Tuning a nanobody against a Collinsella transcriptional regulator

A methionine, next to an aspartate in a loop, stands out among the charged side chains and helical patches of alanine and leucine that make up this site. The target is a transcriptional regulator from Collinsella, possibly just one domain of it, and the binder is a nanobody. Every structure and every change in binding described here comes from computer prediction, not from the lab.

Target sequence: MAFTETLKAVMDAKNLRSVDITSDEITAPYLSRLLKGKVKEPTWQKALVIINSLDMTVDEFCDLEAKLNAKHDSTTQDKEE

Starting nanobody: QVQLVESGGGLVQAGGSLRLSCAVSGRTSLAFALGWFRQAPGKEREFVAGIELVLEITYVADSAKGRFTISRDNAKNSVYLQMDSLKPEDTALYYCAAAARLLGIDPYSPSDYDYWGQGTQVTVSS

Folding the sequences together gives this model.
């Protein structure tokens, strides 16, 4: 959930398409399944390849994932405002 | 390489409005944040407004608060600066800039932006 949602957010914000992510290790069919939620979590090696294709470091991706997850939890935790 | 092309500048009377646009192209995966800077003749380049693209966090310089609004149109890969209540002091060459990293940047500092456009002139007559 968190990896795929973060991936989608980054692709949207940076105006990236699947073709910008695919490679020998990340095939178009694999990426399609991942984006559709049919892959629960990528393997560590696939995750690293994907993050690198976004021109991000692992630290940047994880920081963004945490912030996006906190934003999502905030909505379900009921802000007084 | 990230390419940034500014447009929307011009001559306007004090109190008027302009909308600047910044079109982003090239290797757009490199851009994490966009900023607007301006430089008047004989002065140093100064921050006006910026936006972090994923979380959509905005920053506005004190001199522009309440008058300028930054926004983006993701479908057009563009960022806009709406400038209202313009003053002659706002006369400057306005630049769009992109930061190629997410962590450890000062959004107010021009040295933390890696890619720059050519600028669009804004002239506010009294």
């Amino acid at each position: 959930m968190a990896f795929t949602e973060t991936l989608k957010a980054v692709m949207d914000a940076k105006n990236l398409r699947s073709v910008d992510i695919t490679s020998d290790e990340i095939t178009a069919p694999y990426l399609s399944r991942l984006l559709k939620g049919k892959v629960k979590e990528p393997t560590w090696q696939k995750a690293l390849v994907i993050i690198n294709s976004l021109d991000m470091t692992v630290d940047e991706f994880c920081d963004l994932e945490a912030k996006l997850n906190a934003k999502h939890d905030s909505t379900t935790q009921d802000k007084e405002e | 390489q990230v390419q940034l092309v500014e447009s929307g500048g011009g001559l306007v009377q004090a109190g008027g409005s302009l909308r600047l646009s910044c079109a982003v192209s090239g290797r757009t995966s490199l851009a994490f944040a966009l900023g607007w800077f301006r430089q008047a003749p004989g002065k140093e380049r100064e921050f006006v407004a910026g936006i972090e693209l994923v979380l959509e966090i905005t920053y506005v310089a004190d001199s522009a608060k309440g008058r300028f609004t930054i926004s983006r149109d993701n479908a057009k890969n563009s960022v806009y600066l709406q400038m209202d209540s313009l003053k002659p002091e706002d006369t400057a060459l306005y630049y769009c800039a992109a930061a190629a990293r997410l962590l450890g940047i000062d959004p107010y500092s021009p040295s933390d932006y890696d890619y720059w456009g050519q600028g669009t002139q804004v002239t506010v007559s009294s």

Numbering runs sequentially along each chain, not by an antibody scheme. At the outset, the nanobody's CDR1 loop lies against the target's Lys14, Asp55 and Met56, CDR2 meets a hydrophobic patch around Ala13 and Leu64, and CDR3 rests by Glu60. All swaps are in the nanobody. Each mutant is built on and compared with the reference, the best design so far.

Does Ala31→Thr/Leu53→Ile/Ile57→Thr/Ser111→Arg make the nanobody a better binder? Yes, the prediction improves, and this mutant becomes the reference. In CDR2, Ile53 settles against the target's Ala13, which leucine only grazed. Position 31 still brushes the target's Lys14, while 57 and 111 make no lasting contact. The snugger hydrophobic fit may help, but no swap can be credited alone.

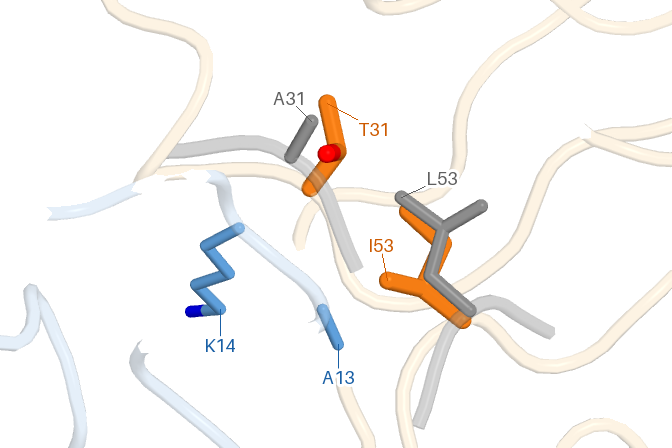
Leu53→Ile and Ala31→Thr near the target's Ala13 and Lys14, with old side chains gray, new ones orange and target residues blue. The close-ups each come from a single predicted structure, whose polar contacts are dashed; the text goes by what most predictions agree on, which may be fewer bonds.

True or false: Arg27→Asp/Phe32→Gly/Leu102→Tyr/Leu103→Val changes binding very little. False; predicted binding deteriorates sharply, and no reliable complex emerges. In the reference, Arg27 forms a salt bridge with the target's Asp55, Phe32 lies on its Met56, and both CDR3 leucines press on its Glu60. Reversing a charge, deleting a ring and reshaping CDR3 could each do harm.

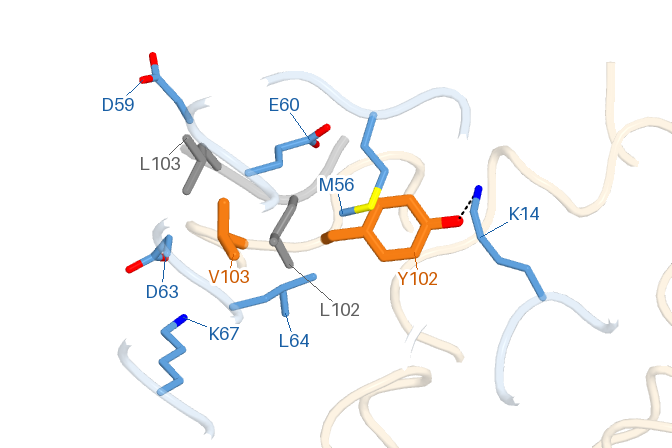
Leu102→Tyr and Leu103→Val by the target's Asp59, Glu60, Asp63 and Leu64.

A colleague thinks Arg101→Ile binds more poorly than the reference. Is that so? Yes, the prediction agrees. This CDR3 arginine only skims the target's Glu60, and isoleucine loses that touch, although framework Asn74 picks up a hydrogen bond to the target's Asp12. A positive charge near an acidic surface may help even without close contact.

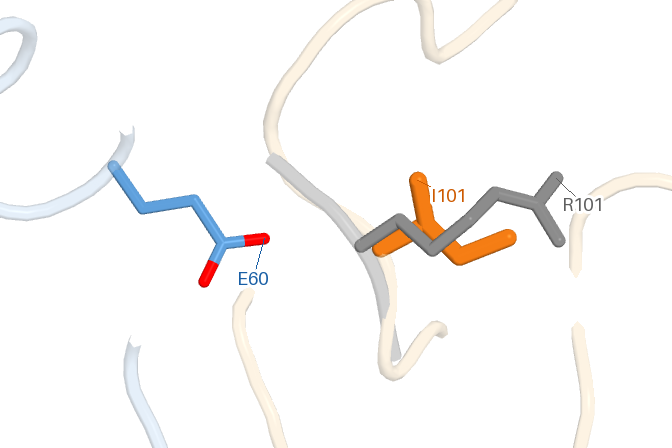
Arg101→Ile near the target's Glu60.

Is binding lower or higher after Arg27→Asn/Ile53→Asn/Val54→Ile/Leu102→Arg? It is predicted to be much lower, with no dependable placement on the target. The swaps remove the charge that paired with the target's Asp55, put polar groups where side chains met its Ala13 and Leu64, and enlarge a valine nestled by its Ala9 and Val10. The blame cannot be divided.

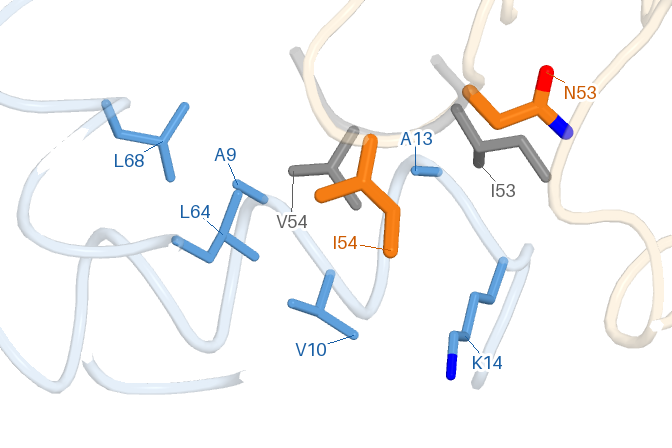
Val54→Ile and Ile53→Asn by the target's Ala9, Val10, Ala13 and Leu64.

Does Ser29→Gly/Phe32→Gln in CDR1 make a better binder? No, a worse one, by prediction. Gly29 keeps the backbone hydrogen bond to the target's Lys14 but lacks serine's hydrogen bond to Asp55 and its packing against Leu16. Gln32 only brushes the target's Lys14, Met56 and Glu60, where the ring sat firmly. The nanobody's Leu102 also stops packing against Glu60.

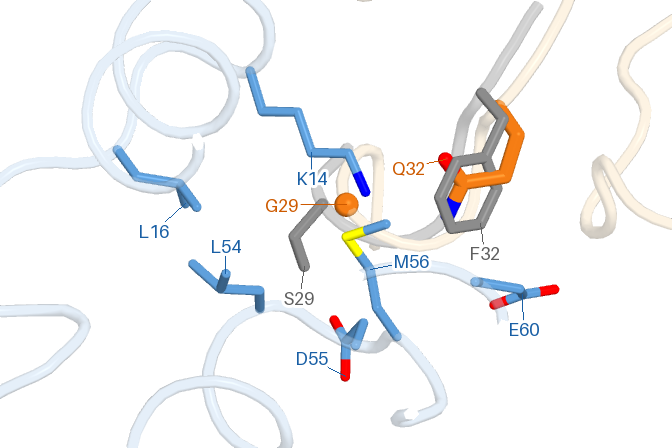
Ser29→Gly and Phe32→Gln among the target's Lys14, Leu16, Asp55, Met56 and Glu60.

True or false: Ser29→Asn leaves binding much as it is. False; computed binding weakens. Asparagine keeps the hydrogen bonds to the target's Lys14 and Asp55 but loses the close fit against Leu16 and Asp55, and the nanobody's Phe32 slips off Glu60. Serine's size seems to matter as well as its polarity.

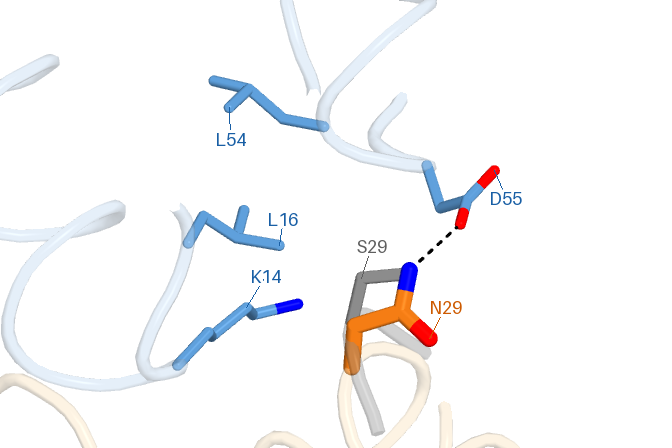
Ser29→Asn by the target's Lys14, Leu16 and Asp55.

Would our colleague be right to expect poorer binding from Leu30→Ser/Thr31→Ile? No, predicted binding is comparable, and the reference stays. Position 30 trades packing against the target's Asp55 for a backbone hydrogen bond to it, while 31 still just grazes Lys14. This stretch of CDR1 appears forgiving.

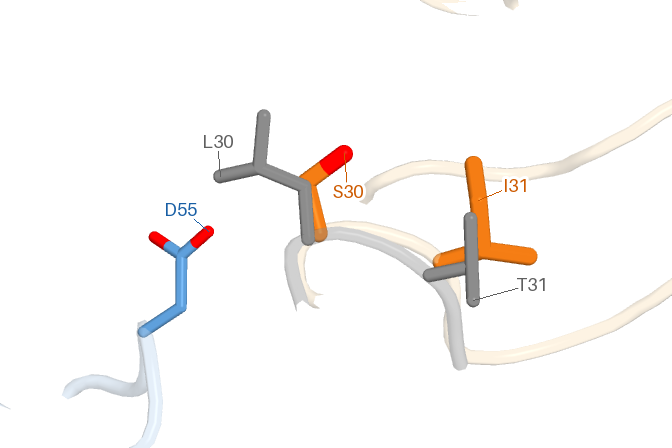
Leu30→Ser and Thr31→Ile, with the target's Asp55.

Is binding lower or higher after Leu103→Pro in CDR3? Lower, in the model. Leucine spans the target's Asp59, Glu60 and Asp63, whereas proline reaches only Glu60. Next door, the nanobody's Leu102 loses its backbone hydrogen bond and packing with Glu60. Leucine's reach probably helps seat the whole loop.

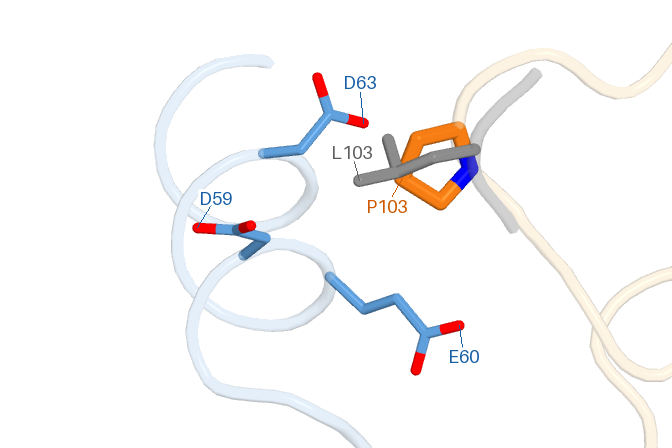
Leu103→Pro against the target's Asp59, Glu60 and Asp63.

Does Ser29→Gln/Ile53→Tyr improve the binder? No, it is predicted to be worse. Gln29 retains only the backbone hydrogen bond to the target's Lys14, Tyr53 makes just glancing contact with Ala13, and the nanobody's Phe32 leaves Glu60. Hydrogen bonds gained from framework Asn74 and Asn77 to the target's Asp12 and Asn15 apparently do not compensate.

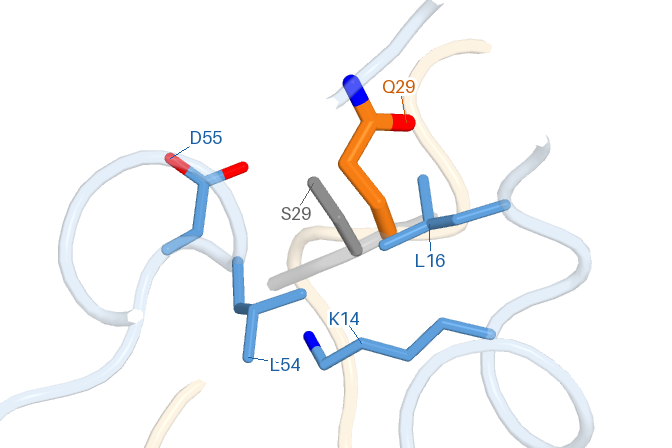
Ser29→Gln by the target's Lys14, Leu16 and Asp55.

True or false: Arg27→Trp/Ser29→Ala/Leu102→Phe/Leu103→Val makes little difference. False; predicted binding falls steeply, leaving no trustworthy arrangement to inspect. The charge and the hydroxyl that engaged the target's Asp55 are both gone, and the leucines on its Glu60 change shape. Hydrophobic replacements alone do not seem to be enough.

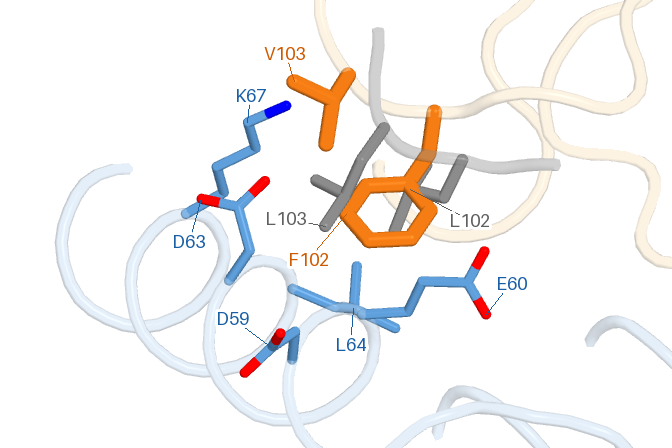
Leu102→Phe and Leu103→Val by the target's Asp59, Glu60, Asp63 and Leu64.

Our colleague suspects that Ala99→Met weakens binding. Do you agree? The model says it binds more strongly, so this mutant becomes the reference. Neither residue at this CDR3 position makes steady contact with the target, so contacts do not explain the gain. Methionine might support the loop from within.

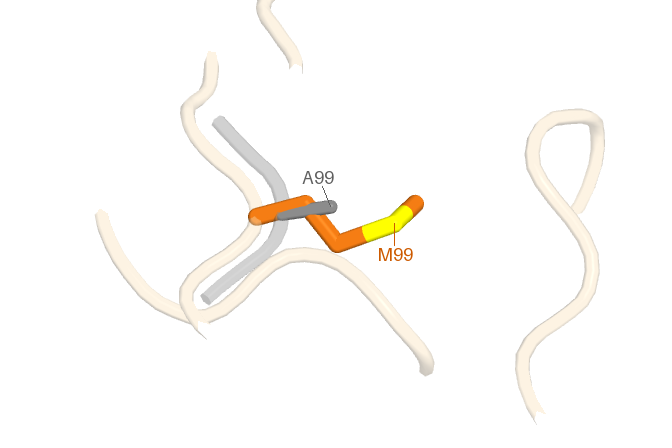
Ala99→Met, with no target residue near enough to be drawn.

Is binding lower or higher after Ser29→His/Phe32→Leu? Far lower, by prediction, and the model cannot dock the mutant with confidence. A bulky ring replaces the serine tucked by the target's Leu16 and Asp55, while the flat ring on its Met56 gives way to a smaller, branched group. Either could unsettle CDR1.

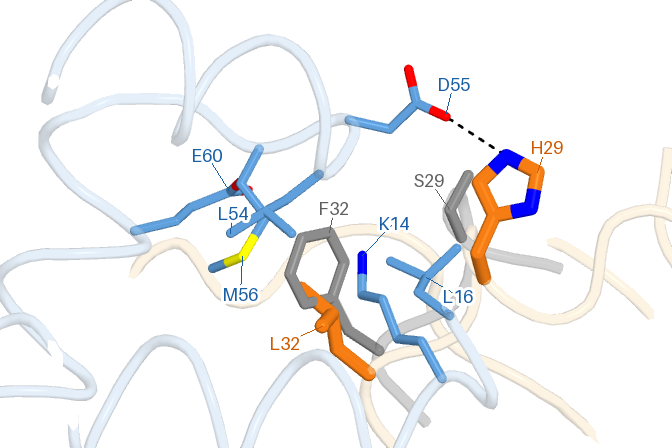
Ser29→His and Phe32→Leu among the target's Lys14, Leu16, Asp55 and Met56.

Does Leu103→Asn make a better binder? No, the computed result is worse. Asparagine only skims the target's Asp59 and Glu60 and misses Asp63, and the nanobody's Leu102 again loses its backbone hydrogen bond to Glu60. A polar group might look suited to this acidic helix, but as with proline, leucine's coverage seems to be missed.

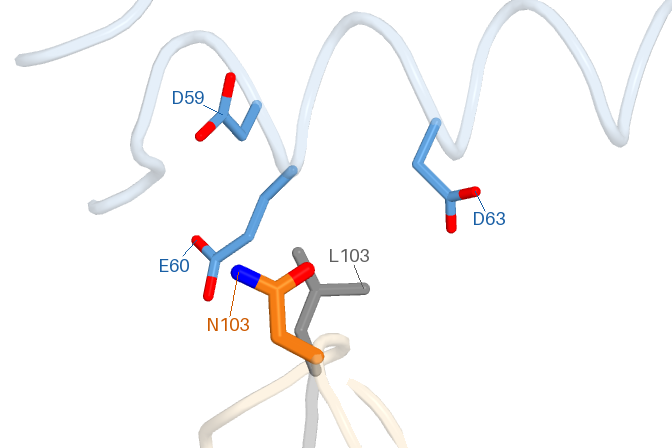
Leu103→Asn against the target's Asp59, Glu60 and Asp63.

True or false: Phe32→Leu alone changes binding very little. False; predicted binding declines. Leucine keeps the target's Met56 but loses Lys14 and Glu60, and the nanobody's Leu102 stops packing against Glu60. The ring's breadth probably matters. This drop is smaller than with Ser29→His included, suggesting that histidine added harm of its own.

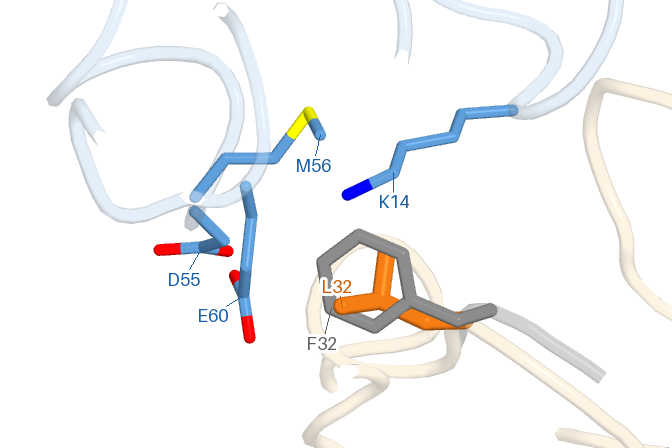
Phe32→Leu by the target's Lys14, Met56 and Glu60.

Is our colleague right that Val54→Ala binds more poorly? Yes, and the predicted loss is large, with no convincing complex. This CDR2 valine fits among the target's Ala9, Val10, Ala13 and Leu64. Trimming off its methyl groups likely leaves a gap in that hydrophobic patch.

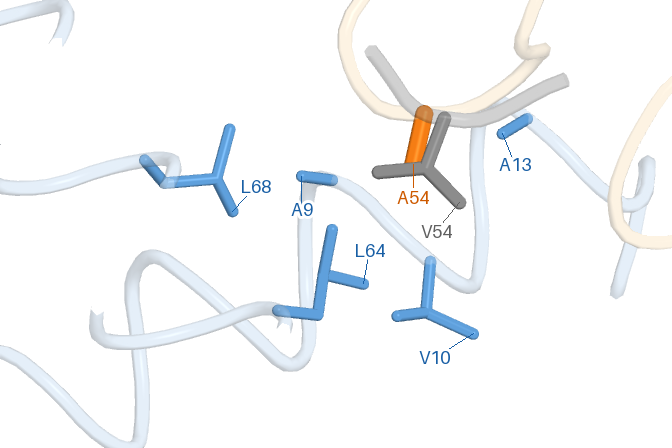
Val54→Ala among the target's Ala9, Val10, Ala13 and Leu64.

Is binding lower or higher after Ile53→Val/Glu56→Gly in CDR2? The prediction is lower. Val53 still rests on the target's Ala13, and the nanobody's position 56 has no stable contact before or after. The contacts offer no explanation, though glycine could loosen the loop.

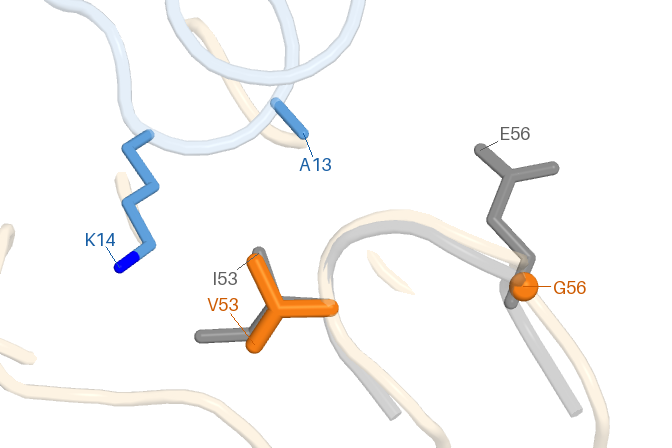
Ile53→Val and Glu56→Gly near the target's Ala13 and Lys14.

Does Ala33→Ile/Ile105→Val make a better binder? Yes, it is predicted to, and it becomes the reference. Neither position, in CDR1 and CDR3 respectively, holds a contact with the target. However, the nanobody's Thr28 regains a hydrogen bond to the backbone of the target's Lys14, which the starting design also had. One swap or both may adjust how the loops sit.

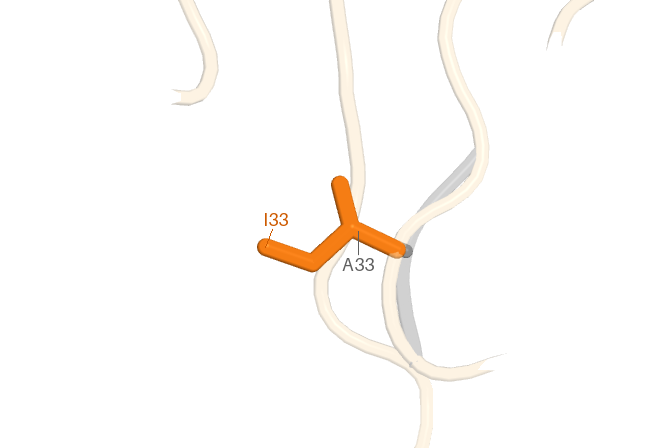
Ala33→Ile, with no target residue within drawing range.

True or false: Ser29→Tyr/Phe32→Arg/Val54→Ile/Arg101→Ile hardly changes binding. False; computed binding drops greatly, and the placement becomes unreliable. Tyrosine may crowd serine's niche by the target's Asp55, arginine brings positive charge near its Lys14, and isoleucine adds bulk by its Ala13. Arg101→Ile was already unfavorable alone, but its share here is unknown.

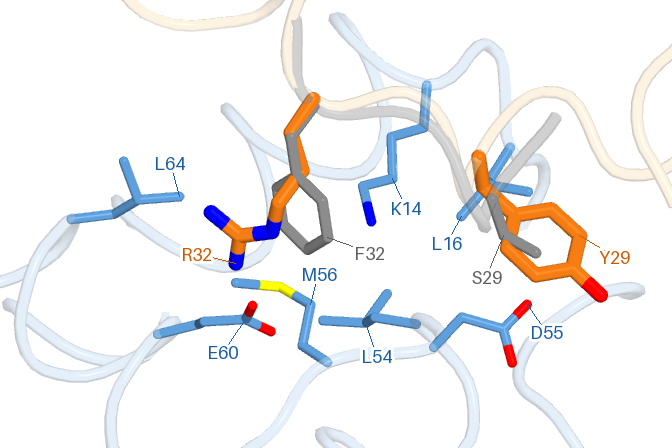
Ser29→Tyr and Phe32→Arg, laid onto the earlier design's pose, by the target's Lys14, Leu16, Asp55, Met56 and Glu60.

Our colleague expects Phe32→Tyr to bind more poorly than the reference. What is your opinion? The prediction sides with our colleague. Tyrosine stays on the target's Met56 and Glu60 and adds hydrogen bonds to Glu60 and the backbone of Asp55. Yet it no longer lies against Lys14, and the nanobody's Thr28 loses its bond there. Accommodating the hydroxyl may cost more than the new bonds return.

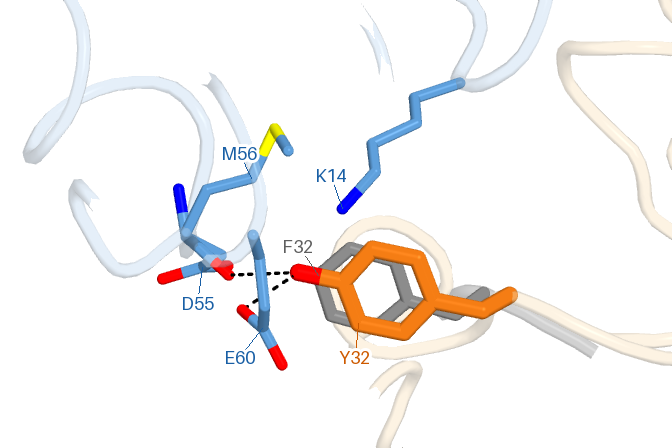
Phe32→Tyr by the target's Lys14, Asp55, Met56 and Glu60.

The best design overall is therefore the reference that gained Ala33→Ile/Ile105→Val, which also carries Ala31→Thr/Leu53→Ile/Ile57→Thr/Ser111→Arg and Ala99→Met. It is predicted to bind far better than the start, though confidence in its modelled interface is only moderate.

Final nanobody: QVQLVESGGGLVQAGGSLRLSCAVSGRTSLTFILGWFRQAPGKEREFVAGIEIVLETTYVADSAKGRFTISRDNAKNSVYLQMDSLKPEDTALYYCAAMARLLGVDPYSPRDYDYWGQGTQVTVSS

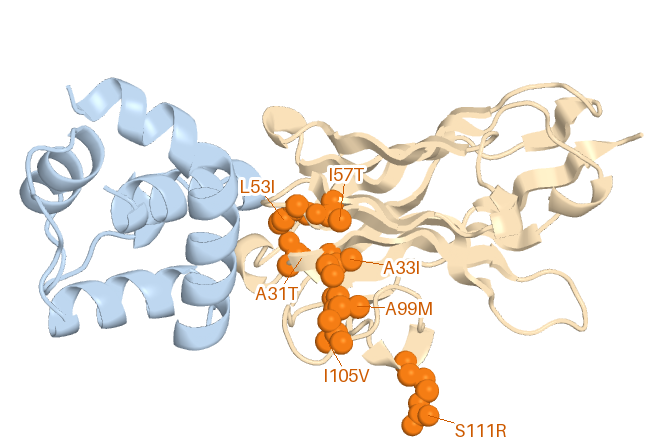
The final complex, with the target pale blue, the nanobody pale orange and side chains that differ from the start as orange spheres.

What does this target want? In CDR1, the predictions favor a small hydroxyl-bearing Ser29 between the target's Lys14, Leu16 and Asp55, and the plain aromatic ring of Phe32 across its Lys14, Met56 and Glu60. In CDR2, they favor branched hydrophobic side chains, with Val54 filling the target's Ala9, Val10, Ala13 and Leu64 patch and Ile53 alongside. In CDR3, they favor Leu103 spanning the acidic helix, with a positive Arg101 nearby. The nanobody's Arg27 salt bridge and its Leu55 and Leu102 packing also look worth keeping, though none was tested alone.

The predictions argue against enlarging the nanobody's Ser29, shrinking Val54, substituting Phe32 or Leu103, and changing several of these anchors at once. Extra hydrogen bonds do not make up for lost packing in these mutants. The computed gains come from leaving the anchors in place and varying residues beside them or away from the interface.